How can one small protein satisfy a surface that mixes greasy side chains, aromatic rings and charges of both signs? That is the problem posed by this site on a putative bacterial acetyltransferase, where any polar group buried by the binder needs a partner to replace water. No binding measurements enter here; every structure and outcome is computed.

The target: MKFRVRKALIDDVDGIAHIHVSSWAYAYNGLMPKSFIDNYTFEKRQKLWSNIIKRDLAVVLVAEGDEGLSGFLCFGQPNTFKDTDVYDLSSIYIDPDKMGVGIGQLLYDKCEGMLRTLNAQKVMLRTLDSNERALNFYRKQGFAPTGESYNEQADDVVLNDIELAKVL

The starting binder, 70 residues forming three helices and a short tail: DEEDEELLLELYEIFMDLLGDDMDFEDVMYFYGDGFEQAFRAVRRYLKRNGTVTVRQIEQALIYYFFRRP

The two are predicted to dock like this:
């Protein structure tokens, strides 16, 4: 099976929304309260991604295989209040049924190539400190902790996000 | 104060439009409160420093703080 990475089109919204809901539940089950996971509905993701793509608020990439979309990645400068040469990787999600075959790497490689073409100095992201699978992936790509973290009370659980960065 | 309340309401309305949702403010604070507060503070600081902020900049700030767990 061969996968191709390309920019998302508006017709990709349903595929992106499906992957987002299913991969988010897969990744955060046991790490976040069930109510937070259940709030991530297909319809809300459908509307969100439609608005992002339609309004060109960020760059969205999709990984396309023979049976449709297998993953997506979102990056850009959504933190417009910082330096213009710093970019943010805001989302990378793989269909849980297609994990472990290098789709995440394909998506990230395309993203990094585009960032270098844009002369980006640094790419940054935030991730839950307990999401070991994501942390291992980002470390493999060369990301390192910045020392910044953010916590949030979610019902009886404290969620702690850490900031990672890669100098390009 | 009155300027902060107007800005908070504007961010809330932009956020609901972005999500395509009609969630009331208490539910926004329950599900998205930390990210929403961070976006508000960032927008407020920028607005005070620069005198203006666009809807697109507010949308982008909301996306940044909303998606802090990619």
């Amino acid at each position: 099976m061969k996968f191709r990475v390309r920019k998302a089109l508006i017709d990709d919204v349903d595929g992106i929304a499906h992957i987002h809901v299913s991969s988010w539940a897969y990744a955060y089950n046991g790490l976040m309260p069930k109510s937070f996971i259940d709030n991530y509905t297909f319809e809300k993701r459908q509307k969100l991604w439609s608005n992002i793509i339609k309004r060109d608020l960020a760059v969205v990439l999709v990984a396309e295989g023979d049976e449709g979309l297998s993953g997506f990645l979102c990056f850009g400068q959504p933190n417009t209040f910082k330096d213009t040469d710093v970019y943010d990787l805001s989302s990378i999600y793989i269909d849980p049924d297609k994990m472990g075959v290098g789709i995440g790497q394909l998506l990230y490689d395309k993203c990094e190539g585009m960032l270098r073409t844009l002369n980006a100095q640094k790419v940054m992201l935030r991730t839950l400190d307990s999401n070991e699978r994501a942390l291992n992936f980002y470390r493999k790509q060369g990301f390192a902790p910045t020392g910044e973290s953010y916590n949030e009370q979610a019902d009886d659980v404290v969620l702690n996000d850490i900031e990672l960065a890669k100098v390009l | 104060d009155e300027e902060d309340e107007e800005l908070l309401l504007e961010l809330y309305e932009i956020f609901m439009d972005l999500l395509g949702d009609d969630m009331d403010f208490e539910d926004v604070m329950y599900f998205y409160g930390d990210g929403f507060e961070q976006a508000f503070r960032a927008v407020r600081r920028y607005l005070k420093r620069n005198g203006t902020v666009t809807v697109r900049q507010i949308e982008q700030a909301l996306i940044y703080y909303f998606f802090r767990r990619p």

Substitutions are always in the binder, and target residues are marked as such. Each mutant is made from, and compared with, the best design so far.

Is this binder improved by Q60->T + Y65->E?

Prediction: It appears not; little changes. In helix 3, T60 gives up glutamine's packing against target P78 and T80, while E65 turns a glancing contact with target R126 into a salt bridge. Loss and gain may cancel, and the starting design stays.

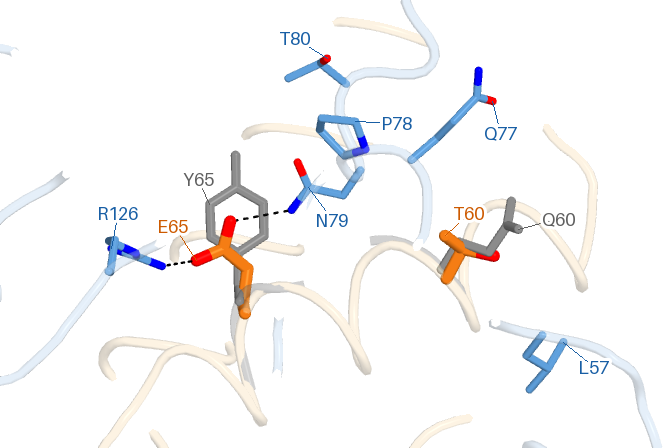
Q60->T + Y65->E near target P78, T80 and R126, with old side chains gray, new ones orange and target residues blue. Only one of the repeated predictions is pictured each time, with dashes for its possible hydrogen bonds; the text counts only contacts that most of the models share.

What is the binding outcome of L19->I + D21->S + F31->V?

Prediction: A reduction. Position 19 remains marginal, but neutral S21 cannot keep aspartate's salt bridge to target K44, and V31 in helix 2 no longer rests against target N39. Either loss could be responsible.

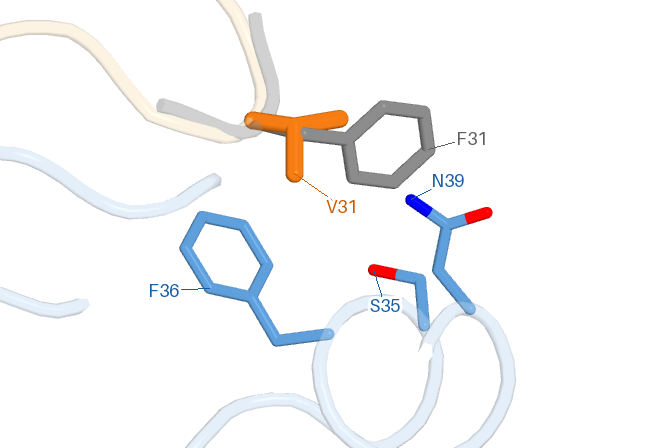
F31->V beside target S35, F36 and N39.

Suppose M23->Y + E59->R + F67->W were present. Would the binder become poorer?

Prediction: Yes, far poorer, with no reliable placement on the target. E59 in helix 3 pairs with target R55, which arginine would repel. Tryptophan may also crowd the tail's F67 site among target L48, W49, I52 and S90. M23 has only slight contact to lose.

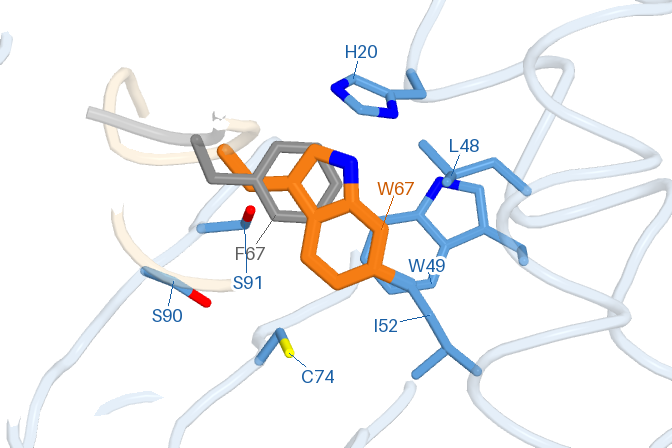
F67->W with target L48, W49, I52 and S90.

Is it correct that the F66->P + R68->M mutant outperforms the best design so far?

Prediction: Incorrect; it is on par. P66, ending helix 3, lets go of target L48. M68 still lies against target R126 but forfeits the salt bridges to target E152 and D161. Those bridges seem dispensable, although a new hydrogen bond from binder Y30 to target S35 may compensate.

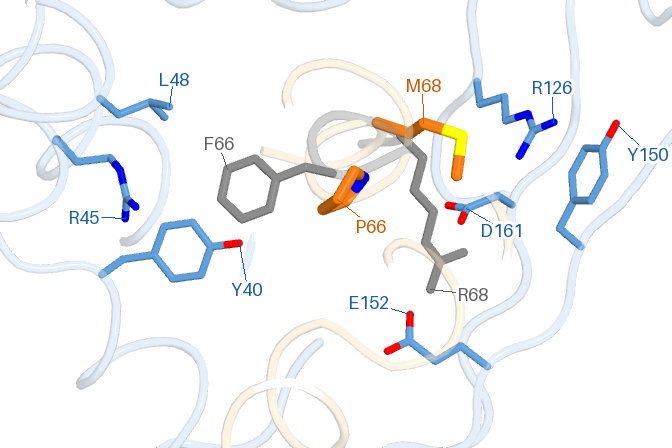
F66->P + R68->M with target L48, R126, E152 and D161.

Does Y32->N + R69->S + P70->L improve the binder?

Prediction: It appears not; binding worsens. N32 loses tyrosine's hydrogen bond to target N39, and S69 loses arginine's salt bridges to target E152 and D161. The pose shifts, bringing S69 to the backbone of target L89, S90 and R126, and L70 against target Y93. These new contacts apparently fall short.

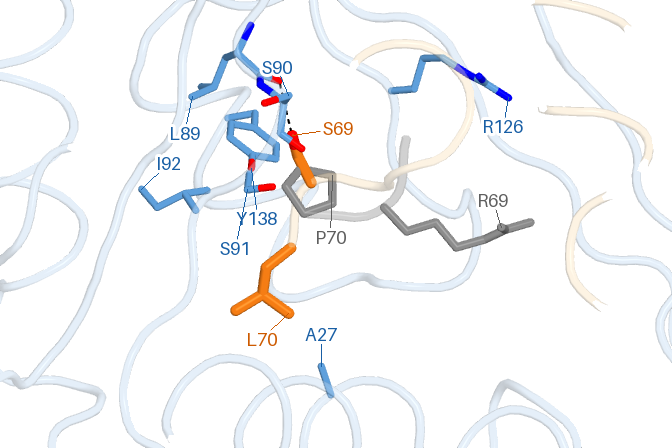
R69->S + P70->L near target S90, R126 and Y138, with the old binder laid onto the new pose.

What happens to binding with Y32->S + Y46->I + F67->M?

Prediction: A reduction. The hydrogen bond from position 32 to target N39 goes again, and I46 trades target F81 for N79. M67 keeps target L48 and W49 but loses I52 and S90. The cost cannot be assigned to any one substitution.

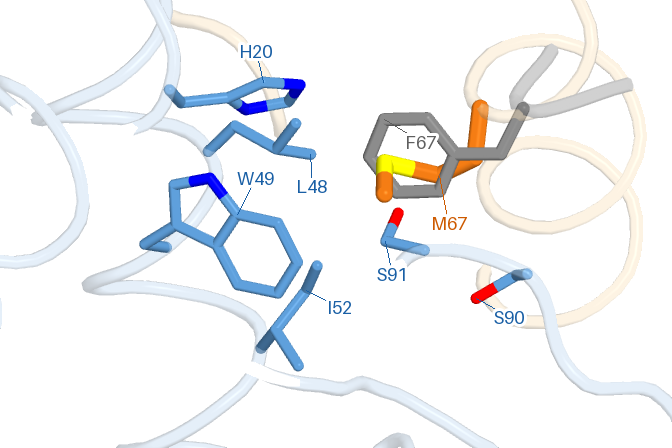
F67->M among target L48, W49, I52 and S90.

Suppose the binder carried L18->T + P70->K. Would it bind less well?

Prediction: Yes, less well. T18 in helix 1 keeps the backbone hydrogen bond to target N51 but leaves target L48. Proline's fit against target S90, S91 and R126 gives way to a lysine that only grazes target L128, suggesting that a long, charged residue suits that spot poorly.

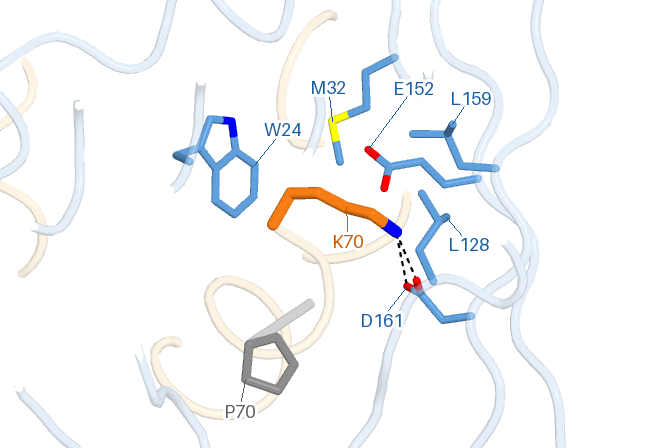
P70->K near target L128, E152 and D161, with the old binder laid onto the new pose.

Is it correct that A42->G + Q57->T outperforms the best design so far?

Prediction: Incorrect; performance is similar. Both positions release target F81, but the hydroxyl-bearing T57 hydrogen-bonds to target N79, and binder Y46 moves against target N79 and T80. This target loop seems to accept more than one arrangement.

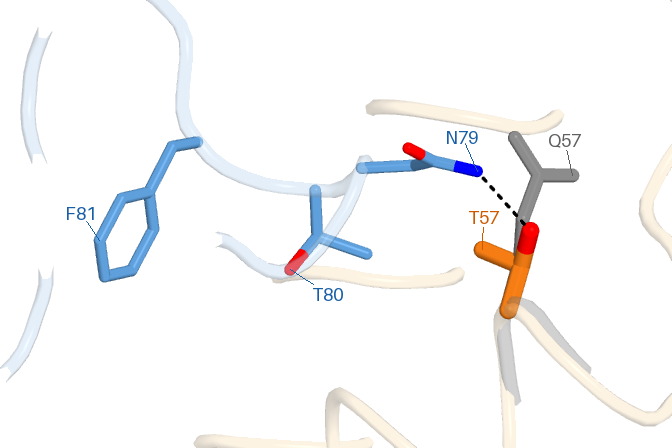
Q57->T beside target N79, T80 and F81.

Is the binder improved by D34->L + A42->L + R69->Q?

Prediction: It appears not; binding weakens. L34 removes a negative charge beside target E152, and L42 keeps contact with target F81. Neutral Q69, however, exchanges arginine's salt bridges and packing for a backbone hydrogen bond to target Y28, plausibly the larger effect.

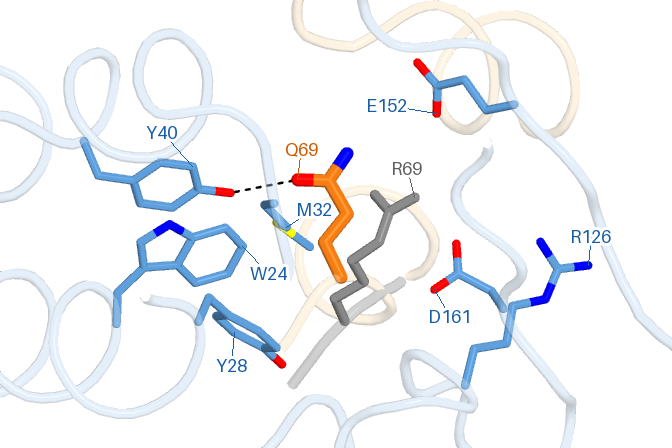
R69->Q near target Y28, M32, E152 and D161.

What is the binding outcome of Y32->Q + R68->W?

Prediction: A reduction. Q32 only brushes target N39, and W68 stays against target R126 without arginine's salt bridges. Since M68 was tolerated without those bridges, the loss of Y32 or the bulk of tryptophan is the likelier cause.

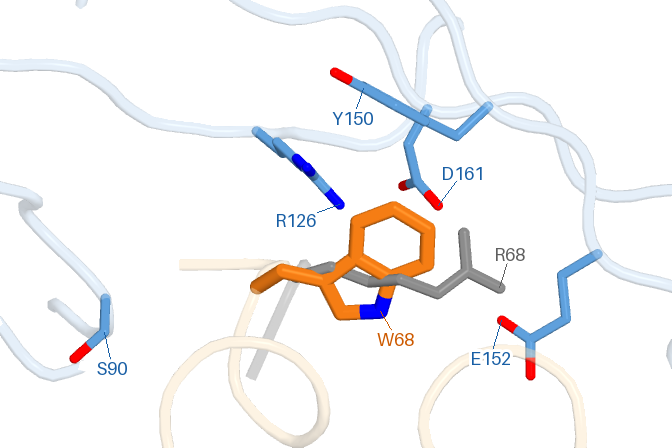
R68->W with target R126, E152 and D161.

Would Y64->R + R69->K + P70->K make this a poorer binder?

Prediction: Yes, a poorer one. R64 pairs with target D88 but approaches the positive target K82 and abandons tyrosine's packing against target P78, N79 and R126. K69 keeps the bridge to target E152 but not D161, and K70 moves to target W24, Y40 and Y93. Preserving the charge at 69 does not rescue this combination.

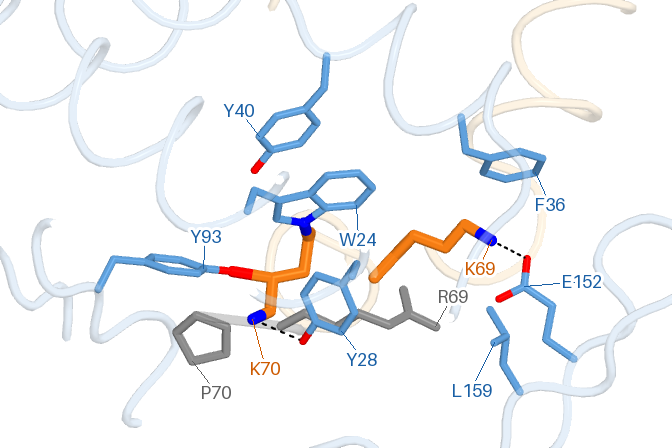
R69->K + P70->K near target W24, Y40, Y93 and E152, with the old binder laid onto the new pose.

Is it correct that the L19->F + I63->F mutant outperforms the best design so far?

Prediction: Incorrect; it underperforms. F19 settles against target L48, while F63 keeps target I52 and exchanges L57 for A58 and C74. Binder D17 loses its hydrogen bond to target N51, and D21 its bridge to target K44, so the larger rings may disturb helix 1 and the following loop.

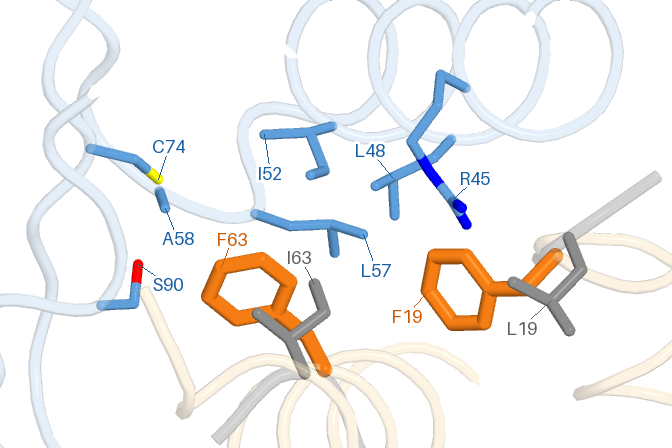
L19->F + I63->F with target L48, I52, L57, A58 and C74.

Does Y30->S + E59->G + R69->I improve the binder?

Prediction: It appears not; binding is far worse, and no trustworthy pose emerges. The substitutions remove Y30, which contacts target F36 and D155, along with the charges that pair with target R55, E152 and D161. Glycine may also loosen helix 3.

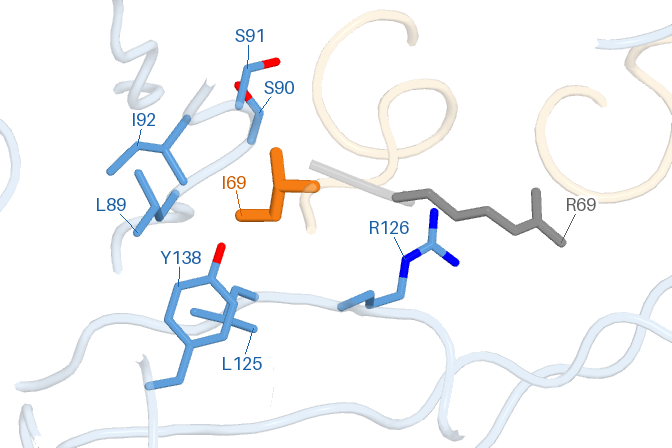
R69->I with target S90, S91, R126 and Y138.

What happens to binding with L18->E + E59->W + Y65->W?

Prediction: A large reduction. E18 leaves target L48 and takes over E59's salt bridge to target R55. W59 lies against target N51 and L57, and W65 against target R126 and Y150. The contacts hardly explain so steep a fall, though every mutant lacking E59 has fared very badly.

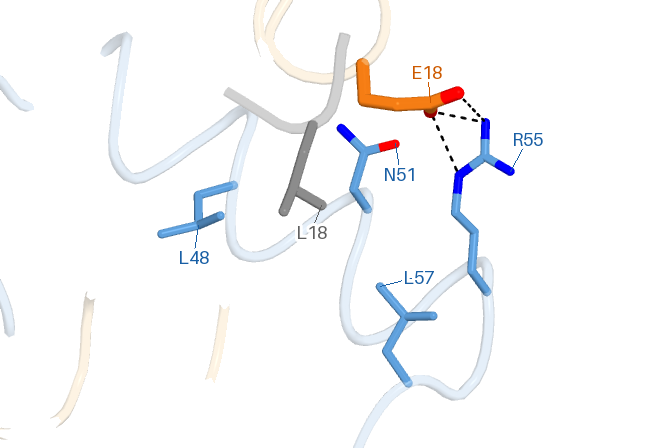
L18->E beside target L48, N51 and R55.

Suppose F67->L + P70->A were present. Would the binder become poorer?

Prediction: No, a better one. L67 stays against target W49 and S90, with less reach than phenylalanine. Unlike proline, A70 has a backbone NH to donate, and its backbone now hydrogen-bonds to the backbone of target R126 and to target Y138. A small residue plausibly lets the tail settle against these strands, although neither substitution is tested alone. Both are carried forward.

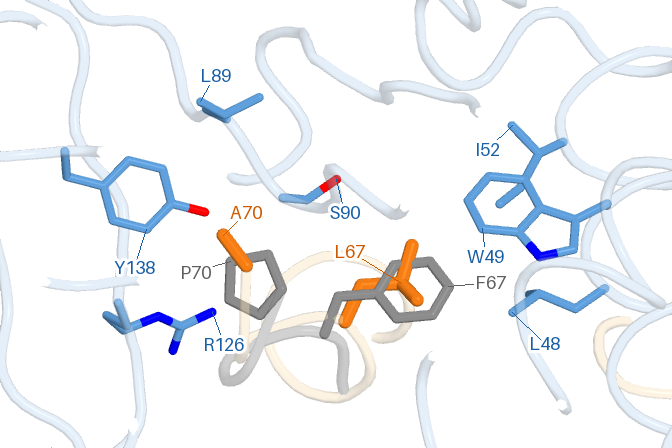
F67->L + P70->A with target W49, S90, R126 and Y138.

Is it correct that D34->S + Q38->E + A61->S outperforms the best design so far?

Prediction: Correct; it does better. In helix 2, S34 keeps contact with target E152 without aspartate's repelling charge, and E38 replaces a faint contact with target Y150 by a salt bridge to target R126. In helix 3, S61 trades packing against target F81 for a hydrogen bond to target N79. Each could contribute, and all three are carried forward.

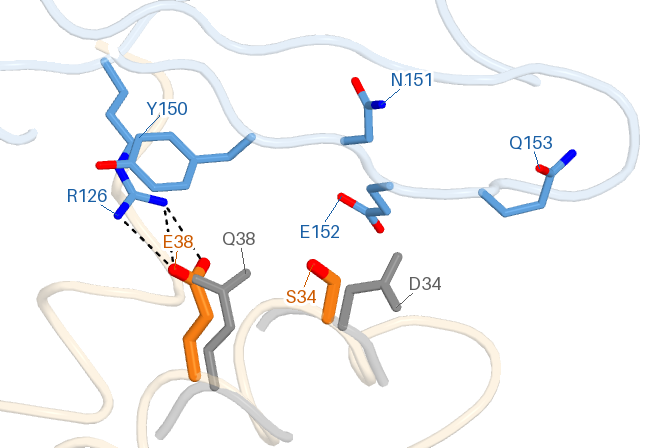
D34->S + Q38->E near target R126, Y150 and E152.

Is the binder improved by A39->V + R49->A + V53->P?

Prediction: It appears not; binding worsens. Positions 39 and 49 make no lasting target contact before or after, while P53 gains target F81. Binder A70 loses a backbone hydrogen bond to target S90, but the local contacts do not explain the decline.

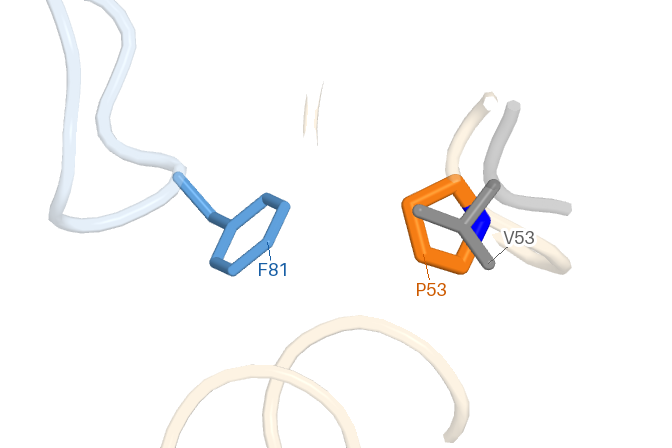
V53->P beside target F81.

What is the binding outcome of V43->A + Q60->K + Y64->P?

Prediction: A reduction. A43 gains target F81, but K60 loses glutamine's hydrogen bond to the backbone of target L57. P64 retains target D88 while giving up P78 and F81, and proline may distort helix 3.

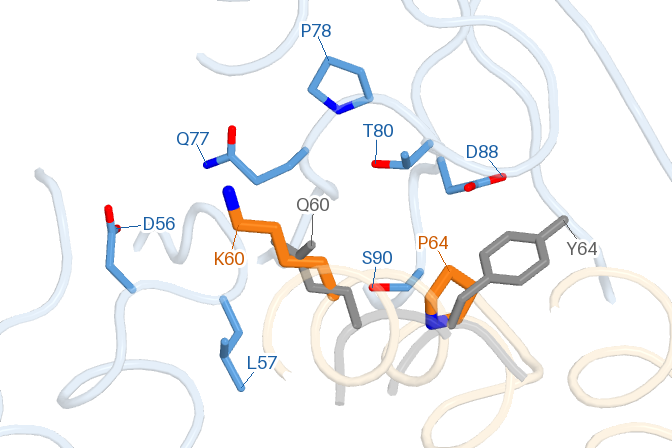
Q60->K + Y64->P near target L57, P78 and D88.

Would F15->Y + A42->P + I58->V make this a poorer binder?

Prediction: Yes, far poorer. Positions 15 and 58 have no stable target contact either way, and position 42 still only skims target T80. Proline within helix 2 may damage the fold, which could explain why binder F66, R68 and A70 lose contacts elsewhere.

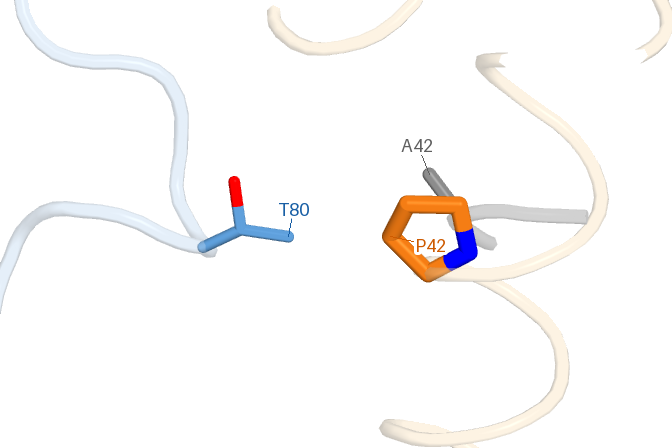
A42->P beside target T80.

The best design overall carries F67->L + P70->A and D34->S + Q38->E + A61->S, and is predicted to bind far better than the start: DEEDEELLLELYEIFMDLLGDDMDFEDVMYFYGSGFEEAFRAVRRYLKRNGTVTVRQIEQSLIYYFLRRA

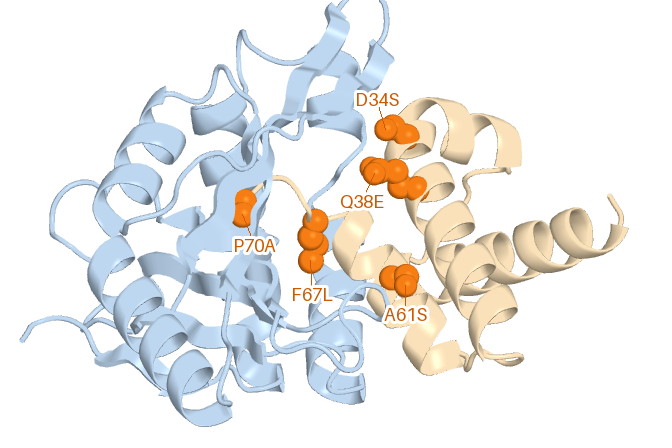
The final complex, with the target pale blue, the binder pale orange and side chains that differ from the start as orange spheres.

What does this target want? Allowing that substitutions always come in groups, the predictions favor a tail with leucine at 67 against target L48 and W49, arginine at 69 pairing with target E152 and D161, and alanine at 70 making backbone hydrogen bonds to target S90 and R126. Along helix 3 they favor E59 opposite target R55, serine at 61 for target N79, I63 against target I52 and L57, and aromatic Y64 against target P78, F81 and D88.

Helix 2 is favored with aromatics at 30 to 32 facing target F36 and N39, a small neutral residue at 34 beside target E152, and an acid at 38 for target R126. Helix 1 and its loop add L19 against target L48, and acids at 17 and 21 for target R55 and K44.

The predictions argue against replacing E59, R69 or Y32, putting bulky residues at 63 or 70 or tryptophan at 67, and introducing proline within a helix at 42 or 64.